User: The target is a STAS domain-containing protein from Nitrospirota.

Target sequence: MNNFSILSKTINGIVIFLPKGYVNDLGAENLEHACEEFLSKEMKKVVINFSEIQYINSIGASIFTGIVQKIAEHNGMLCFTNMKKVHSDVFEMLGITRHVKVFKEEKDAVNFLKESN

Starting antibody Fv, with heavy (HC) and light (LC) chains each numbered sequentially: VH: QVQLVQSGAEVKKPGSSVKVSCKASGYTFSSYAIHWVRQAPGQGLEWMGIILPSIDFAYYNQRFKGRVTITADESTSTAYMELSSLRSEDTAVYYCARTSISDSELQYWGQGTLVTVSS VL: DIVMTQTPLSLSVTPGQPASISCRSSQSLVVLKGNTYLHWYLQKPGQSPQLLIYKASNRASGVPDRFSGSGSGTDFTLKISRVEAEDVGVYYCMQDIIYPITFGQGTKLEIK

This is the structural model for those sequences.
């Protein structure tokens, strides 16, 4: 029990992850694995909604580099939504947000991804 | 105008720790990340890690897993790098560096701090 | 990690002659917005590294126009149109597109 859980849902070929709690190495690896599972099913449009994330440690953040690369290898698209400023500052510092589209709200990312098809 | 001034050279024994300081001036310390890069004698450059002082968040090269700690003190505009469990191969010049205004390229460098690890 | 490979590792040049240094990355250094995260540094003897070229082709402030950078994707070149005595040192390429930041092995430039 590590105060981490992932809710996922799909909308029009778009996978939306809602991770909750502490994103450490275990939490981020679980998220990476979940993402790989949907990519293996050719679901290449991915949203990660940060609204329920409380904390991200440095190892957890670094694993997101792997997620970005994996989605790019499948010619997919990755969006982040609902980021708190401290989380966006970390991801900008690490260069992660250069590779993704960032939206304030989940519905904006979904609308963007719908129009990309 | 932007200056990074590092602490002096150190001689250390294997198994001990070293803490190098990097005092910044000429800009708003909390607004820019500080990087640490080292260079063994006659060798190339090796990136060690980064800190964003405004939120005290540090990220490390996994090659140094568990041995490097980077911190910052906003009140003194000083960043620190501590390397523990020193080995002879940690003998190097250690640099701090700051990014440019617009992006992450390393524009400003400290003068370097030689750390010698010998028995 | 992204591996950065420089060639040659050593270069001996007659003053006034051109020099060219190659840097190859194991992965693309270009993001969707078109920026290229490849930079060149010069470390003169006894000094700290100094930024020479940023984002593949932009000269840093104070860098003479005999220095130029080019390339895209994974293959990059630093050129010096006419080498001068003050250009002696070790040249490093660096990527910062994906952490950890990695450097090439360095190219030592000497005057014949």
């Amino acid at each position: 029990m590590n105060n981490f859980s992932i809710l996922s849902k799909t909308i029009n070929g778009i996978v939306i992850f809602l991770p909750k709690g502490y994103v450490n190495d275990l939490g981020a690896e679980n998220l990476e694995h979940a993402c790989e599972e949907f990519l293996s099913k050719e679901m290449k449009k991915v949203v990660i909604n940060f609204s329920e994330i409380q904390y991200i440690n440095s190892i957890g953040a670094s694993i997101f580099t792997g997620i970005v690369q994996k989605i790019a290898e499948h010619n997919g698209m990755l969006c982040f939504t609902n980021m708190k400023k401290v989380h966006s500052d970390v991801f900008e510092m690490l260069g992660i947000t250069r590779h993704v589209k960032v939206f304030k709200e989940e519905k904006d990312a979904v609308n963007f991804l719908k129009e990309s098809n | 105008q932007v200056q990074l001034v590092q602490s002096g050279a150190e001689v250390k024994k294997p198994g001990s720790s070293v803490k190098v300081s990097c005092k910044a001036s000429g800009y708003t310390f909390s607004s820019y990340a500080i990087h640490w890069v080292r260079q063994a004698p006659g060798q190339g450059l090796e990136w060690m890690g980064i800190i964003l002082p405004s939120i005290d968040f540090a990220y490390y090269n996994q090659r140094f897993k568990g041995r490097v700690t980077i911190t910052a003190d906003e009140s003194t505009s000083t960043a620190y790098m501590e390397l523990s469990s020193l080995r002879s191969e940690d003998t190097a010049v250690y640099y701090c560096a700051r990014t440019s205004i617009s992006d992450s390229e390393l524009q400003y460098w400290g003068q370097g701090t030689l750390v010698t690890v010998s028995s | 990690d992204i591996v950065m490979t420089q060639t040659p590792l050593s270069l001996s040049v007659t003053p006034g002659q051109p020099a060219s240094i190659s840097c190859r990355s194991s992965q693309s250094l270009v993001v969707l917005k078109g920026n290229t995260y490849l930079h060149w540094y010069l470390q003169k003897p006894g000094q700290s590294p100094q930024l020479l070229i940023y984002k593949a082709s932009n000269r840093a402030s104070g860098v003479p126009d005999r220095f130029s950078g080019s390339g895209s994707g994974t293959d990059f070149t630093l050129k010096i149109s006419r080498v001068e005595a003050e250009d002696v040192g070790v040249y490093y390429c660096m990527q910062d597109i994906i952490y950890p930041i990695t450097f090439g092995q360095g190219t030592k430039l000497e005057i014949k």

All structures and binding effects here are computed rather than measured, and may be mistaken.

What happens on changing LC tyrosine 99 to glutamate?

Reply: This edit is predicted to destabilize the complex greatly. LC Tyr99, in CDR-L3, rests against target Leu94 and hydrogen-bonds to the backbone of target Met93. The glutamate design has no reliable pose, so its contacts are unknown, but a negative charge is probably costly beside these hydrophobic residues. The starting design remains the current lead.

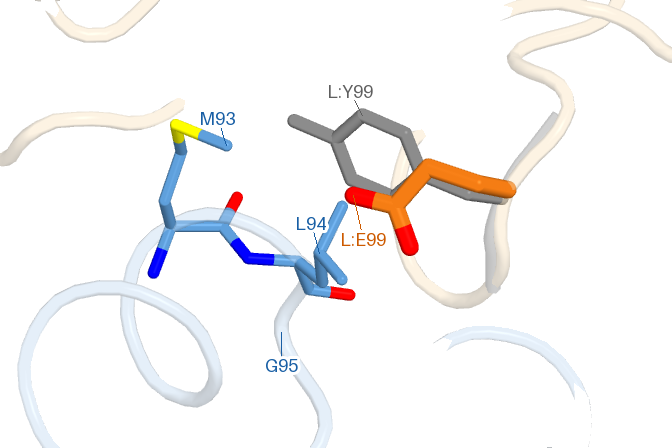
LC tyrosine 99 to glutamate is laid onto the starting pose, with the old side chain gray, the new one orange, and target Met93, Leu94 and Gly95 blue. Only one of the repeated predictions is pictured each time, with dashes for its possible hydrogen bonds; the text counts only contacts that most of the models share.

User: What about HC isoleucine 50 to valine, leucine 52 to methionine and alanine 58 to tyrosine together?

Reply: The prediction is a large destabilization, so none is kept. In CDR-H2, HC Ile50 and Leu52 both press against target Met93, while HC Ala58 only grazes target Ser58. The new design cannot be placed with confidence. The edits may spoil the fit around the methionine or add too much bulk at HC position 58, but their effects cannot be separated.

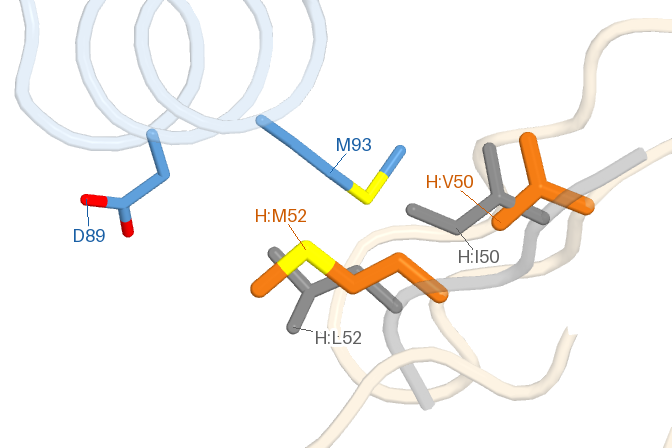
HC leucine 52 to methionine and isoleucine 50 to valine are shown with target Asp89 and Met93.

User: And LC valine 31 to leucine, tyrosine 37 to valine and isoleucine 97 to leucine?

Reply: Together they are predicted to destabilize the complex, and the current lead stands. LC Val31 and Tyr37, in CDR-L1, lie against target Arg98. LC Ile97 contacts target His99 and makes a backbone hydrogen bond to it. No dependable pose shows what replaces these contacts. The edits may disturb the surface that holds those target residues, though no single one can be blamed.

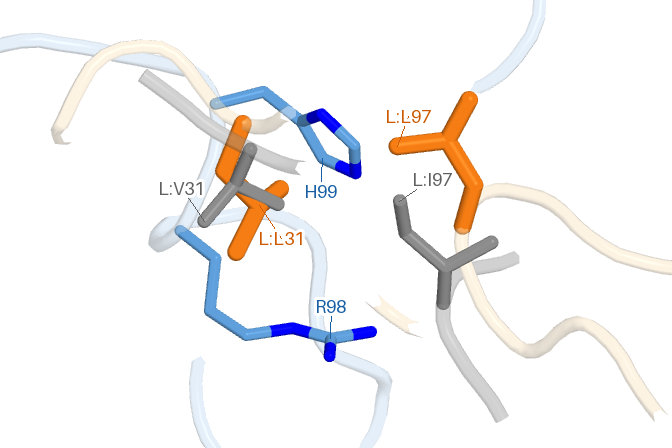
LC isoleucine 97 to leucine and valine 31 to leucine appear with target Arg98 and His99.

User: How does HC tyrosine 59 to isoleucine fare?

Reply: It is predicted to destabilize the complex and is dropped. HC Tyr59, in CDR-H2, spans target Ser58, Ser62 and Leu94. The isoleucine design's pose is uncertain, but a shorter, branched side chain probably cannot cover this partly polar patch as the flat ring does.

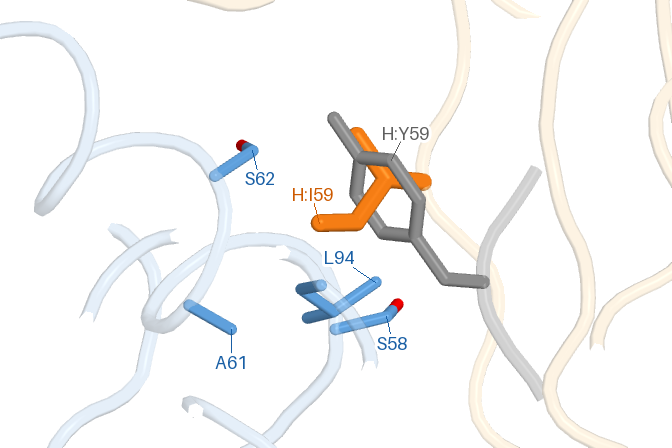
HC tyrosine 59 to isoleucine is shown with target Ser58, Ala61, Ser62 and Leu94.

User: And HC tyrosine 59 to arginine?

Reply: Destabilization is predicted here too, so the tyrosine stays. Again there is no trustworthy pose. Arginine is long and polar, but would bring a flexible, charged group near target Leu94. Taken with isoleucine, this suggests that neither reach nor hydrophobicity alone replaces the aromatic ring.

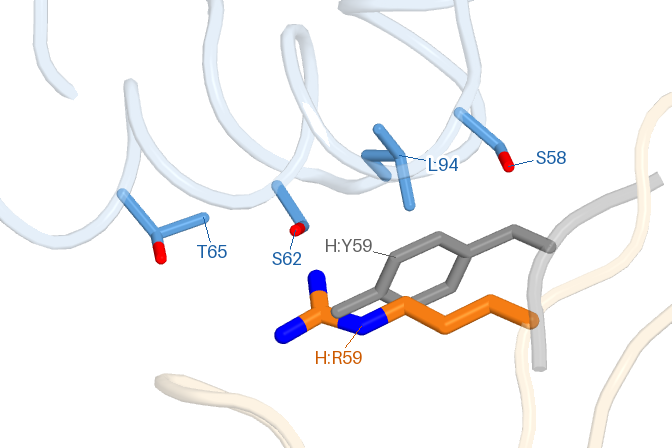
HC tyrosine 59 to arginine is shown with target Ser58, Ser62, Thr65 and Leu94.

User: What does LC tyrosine 99 to methionine do?

Reply: It is predicted to stabilize the complex, and this design becomes the current lead. LC Met99 keeps the packing against target Leu94 and trades the tyrosine's hydrogen bond to target Met93 for a backbone-to-backbone bond with Leu94. Nearby, LC Ile98 loses contact with target Gln69. A flexible, nonpolar side chain may let the loop settle against the target without the charge that glutamate brings.

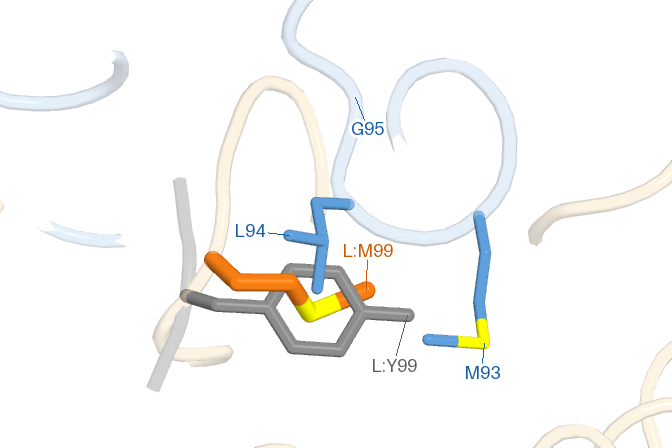
LC tyrosine 99 to methionine appears with target Met93, Leu94 and Gly95.

User: What about HC serine 104 to proline with LC isoleucine 97 to tyrosine?

Reply: Predicted stability is about unchanged, so neither is carried forward. In CDR-H3, HC Pro104 packs against target Arg98, which the serine only brushes. LC Tyr97 keeps the isoleucine's packing and backbone hydrogen bond with target His99. LC Ile98 regains target Gln69, but LC Met99 loses its backbone bond to target Leu94, so gains and losses may cancel.

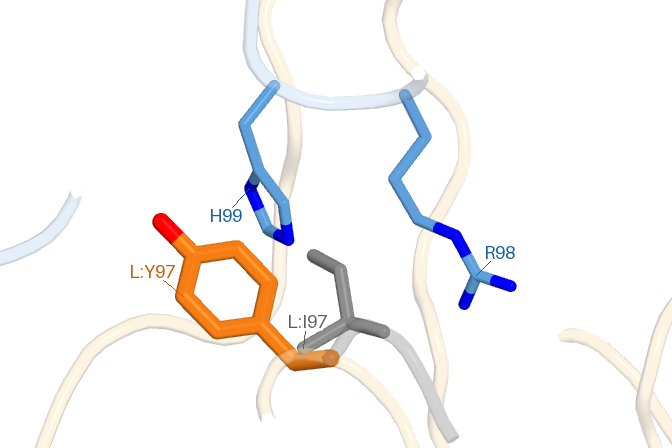
LC isoleucine 97 to tyrosine is shown with target Arg98 and His99.

User: What happens with HC isoleucine 55 to tyrosine?

Reply: The edit is predicted to stabilize the complex and joins the current lead. Before the edit, HC Ile55 in CDR-H2 touches target Val86. Tyrosine keeps that contact and also reaches target Asp89, packing against it and forming a hydrogen bond, while HC Tyr59 loses contact with target Ser58. Tyrosine seems to suit this mixed stretch of helix, offering a ring to the valine and a hydroxyl to the carboxylate.

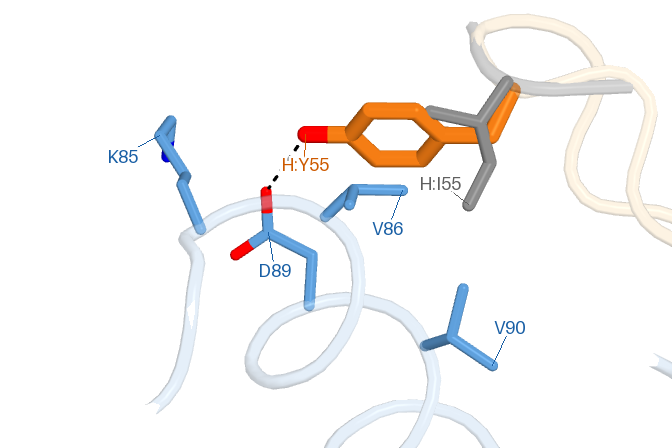
HC isoleucine 55 to tyrosine is shown with target Lys85, Val86, Asp89 and Val90.

User: And LC tyrosine 37 to valine on its own?

Reply: This is predicted to destabilize the complex, so LC Tyr37 is retained. Its ring lies against target Arg98, which valine scarcely reaches. The surroundings shift: LC Leu32 gains a backbone bond with target Arg98 and contact with target Val100, and LC Asp96 forms a salt bridge to the arginine. Meanwhile LC Ile97 loses a backbone bond to that arginine, and LC Ile98 leaves target His99. The gains apparently do not make up for these losses and the missing aromatic face.

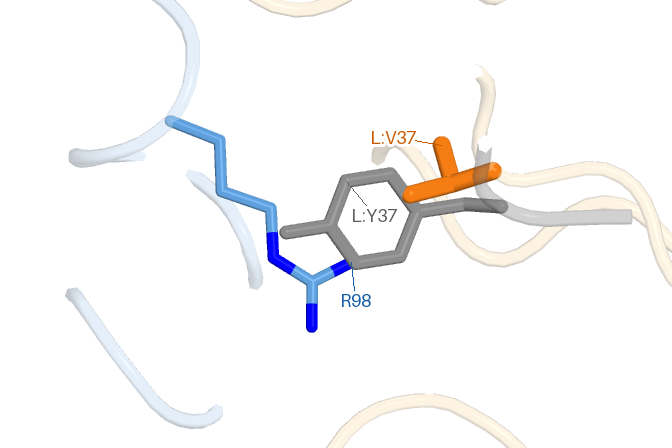
LC tyrosine 37 to valine appears beside target Arg98.

User: How about HC alanine 33 to valine with HC serine 102 to lysine?

Reply: The pair is predicted to stabilize the complex, and both enter the current lead. HC Val33, in CDR-H1, contacts target Met93 as alanine does, but has more nonpolar surface to offer. In CDR-H3, HC Ser102 has no consistent partner, whereas lysine lies against target Glu92 and makes a backbone hydrogen bond to target Arg98.

Next to it, HC Ile101 gains contacts with target Asp89, Glu92 and Met93. HC Tyr59 loses contact with target Ala61, as does LC Ile98 with target Ile96 and His99. Closer packing around the methionine may explain the gain, but neither edit can be credited alone.

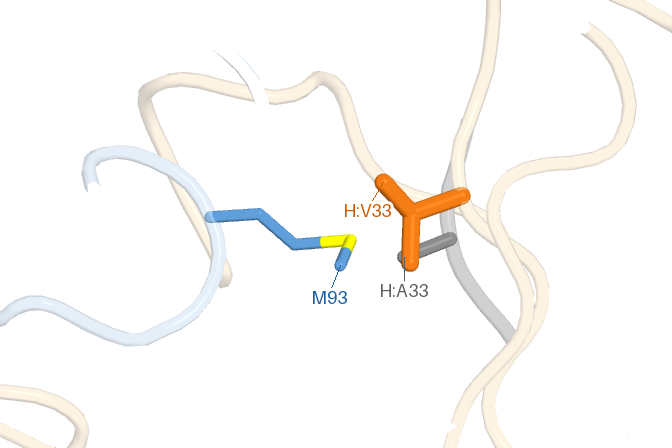
HC alanine 33 to valine is shown with target Met93.

User: What about LC valine 31 to aspartate, isoleucine 97 to threonine and methionine 99 to valine?

Reply: Stabilization is predicted, making this design the current lead. LC Asp31 still rests against target Arg98, where its charge may help, although no salt bridge appears. LC Thr97 keeps the packing and backbone bond with target His99 and adds a hydrogen bond to it, but loses the backbone bond to target Arg98. LC Val99 preserves the methionine's packing and backbone bond with target Leu94.

Elsewhere, HC Ser104 and the backbone of LC Leu32 gain hydrogen bonds to target Arg98, and HC Tyr59 regains target Ala61. This polar network is a plausible cause, though each edit's share is unknown.

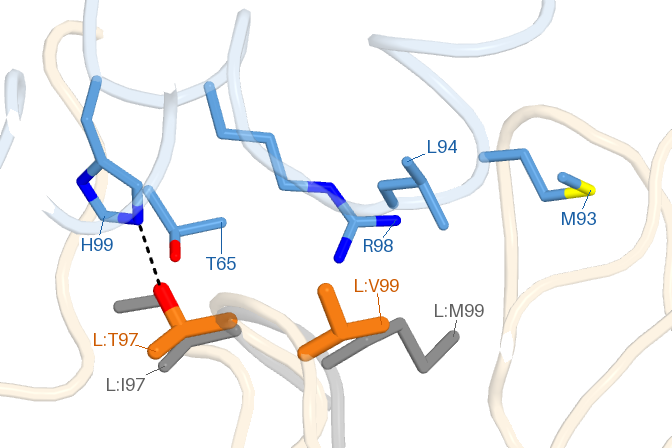
LC isoleucine 97 to threonine and methionine 99 to valine appear with target Thr65, Met93, Leu94, Arg98 and His99.

User: What does HC alanine 58 to glutamine do?

Reply: The complex is predicted to be about as stable as before, so the alanine stays. Either residue only skims target Ser58, which suggests that this side chain contributes little. HC Phe57 picks up a contact with target Leu94, without evident benefit.

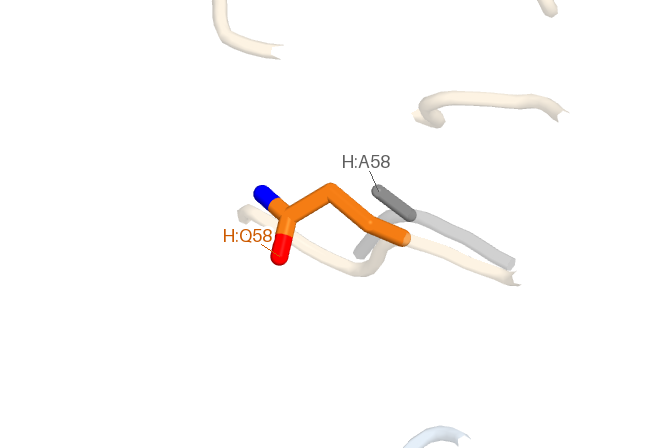
HC alanine 58 to glutamine is shown, with no target residue near enough to draw.

User: And HC lysine 102 to leucine, with LC aspartate 31 to serine and LC leucine 32 to isoleucine?

Reply: These leave predicted stability essentially level, and the current lead is unchanged. HC Leu102 contacts target Glu92 but lacks the lysine's backbone bond to target Arg98. LC Ser31 still touches that arginine. LC Ile32, like leucine, bonds to its backbone and lies along target His99, Val100 and Lys101. HC Phe57 gains contact with target Leu94. The charges at HC 102 and LC 31 seem dispensable in this combination, although opposing effects could be hidden.

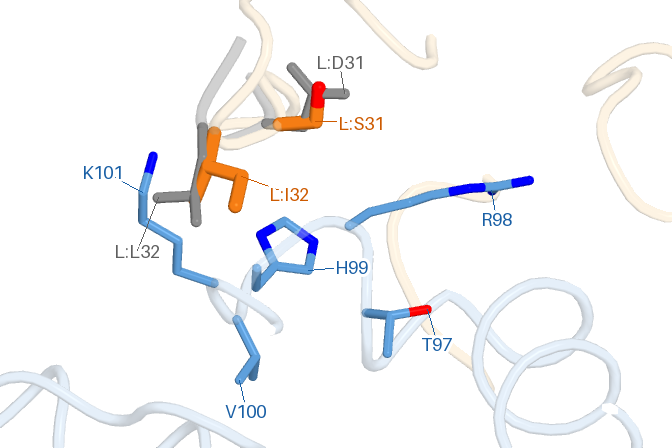
LC leucine 32 to isoleucine and aspartate 31 to serine are shown with target Thr97, Arg98, His99, Val100 and Lys101.

User: What happens with HC tyrosine 55 to phenylalanine?

Reply: It is predicted to destabilize the complex strongly, so the tyrosine is kept. Phenylalanine still packs against target Val86 and Asp89, but without a hydroxyl it cannot hydrogen-bond to the aspartate. HC Ile101 also loses its contacts with target Asp89, Glu92 and Met93. That bond may therefore help hold CDR-H3 against the helix, which would also fit tyrosine's advantage over isoleucine.

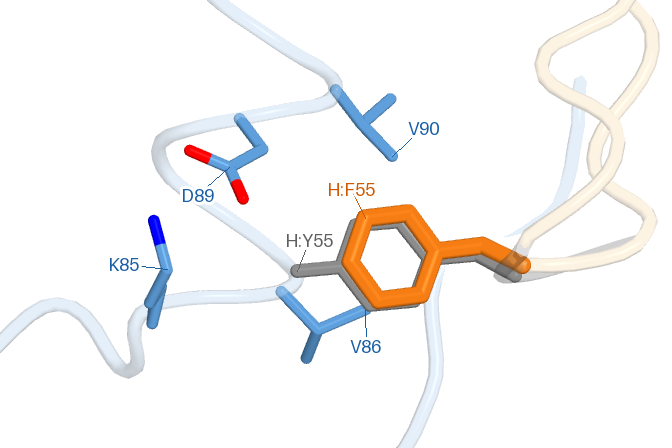
HC tyrosine 55 to phenylalanine appears with target Lys85, Val86, Asp89 and Val90.

User: Which design is best overall, and what does this target want from a binder?

Reply: The best is the current lead, which carries HC Val33, Tyr55 and Lys102 and LC Asp31, Thr97 and Val99. Together these edits are predicted to stabilize the complex greatly relative to the start, and the interface is modelled with confidence.

Its sequence: VH: QVQLVQSGAEVKKPGSSVKVSCKASGYTFSSYVIHWVRQAPGQGLEWMGIILPSYDFAYYNQRFKGRVTITADESTSTAYMELSSLRSEDTAVYYCARTSIKDSELQYWGQGTLVTVSS VL: DIVMTQTPLSLSVTPGQPASISCRSSQSLVDLKGNTYLHWYLQKPGQSPQLLIYKASNRASGVPDRFSGSGSGTDFTLKISRVEAEDVGVYYCMQDTIVPITFGQGTKLEIK

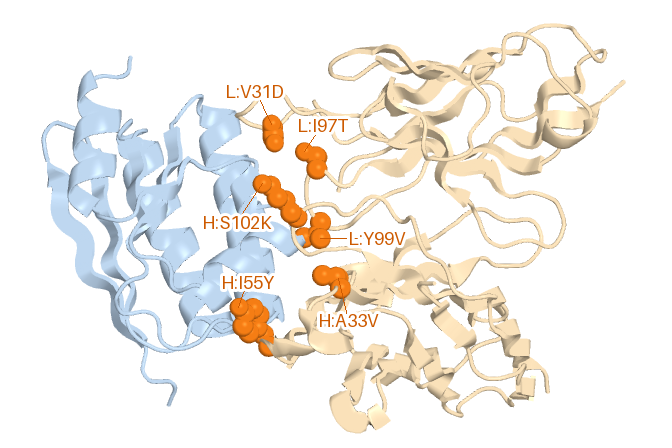
The whole final complex is shown with the target pale blue, the binder pale orange and the side chains that differ from the start as orange spheres.

The predictions favor a hydrophobic enclosure for target Met93, built from HC Val33, Ile50, Leu52, Phe57 and Ile101. Beside target Leu94, they favor tyrosine at HC 59 and a nonpolar residue such as methionine or valine at LC 99, with a backbone hydrogen bond. At HC 55 they favor tyrosine, whose ring meets target Val86 and whose hydroxyl reaches target Asp89.

Around target Arg98 and His99, the favored arrangement combines the ring of LC Tyr37 with hydrogen bonds, many through the backbone, from LC Leu32, Asp96 and Thr97 and HC Lys102 and Ser104. HC 58 tolerates glutamine, and HC 102, LC 31 and LC 32 tolerate leucine, serine and isoleucine as a set.

The predictions argue against glutamate at LC 99, giving up the rings at HC 59 or LC 37, reshaping HC 50, 52 and 58 together, and removing the hydroxyl at HC 55.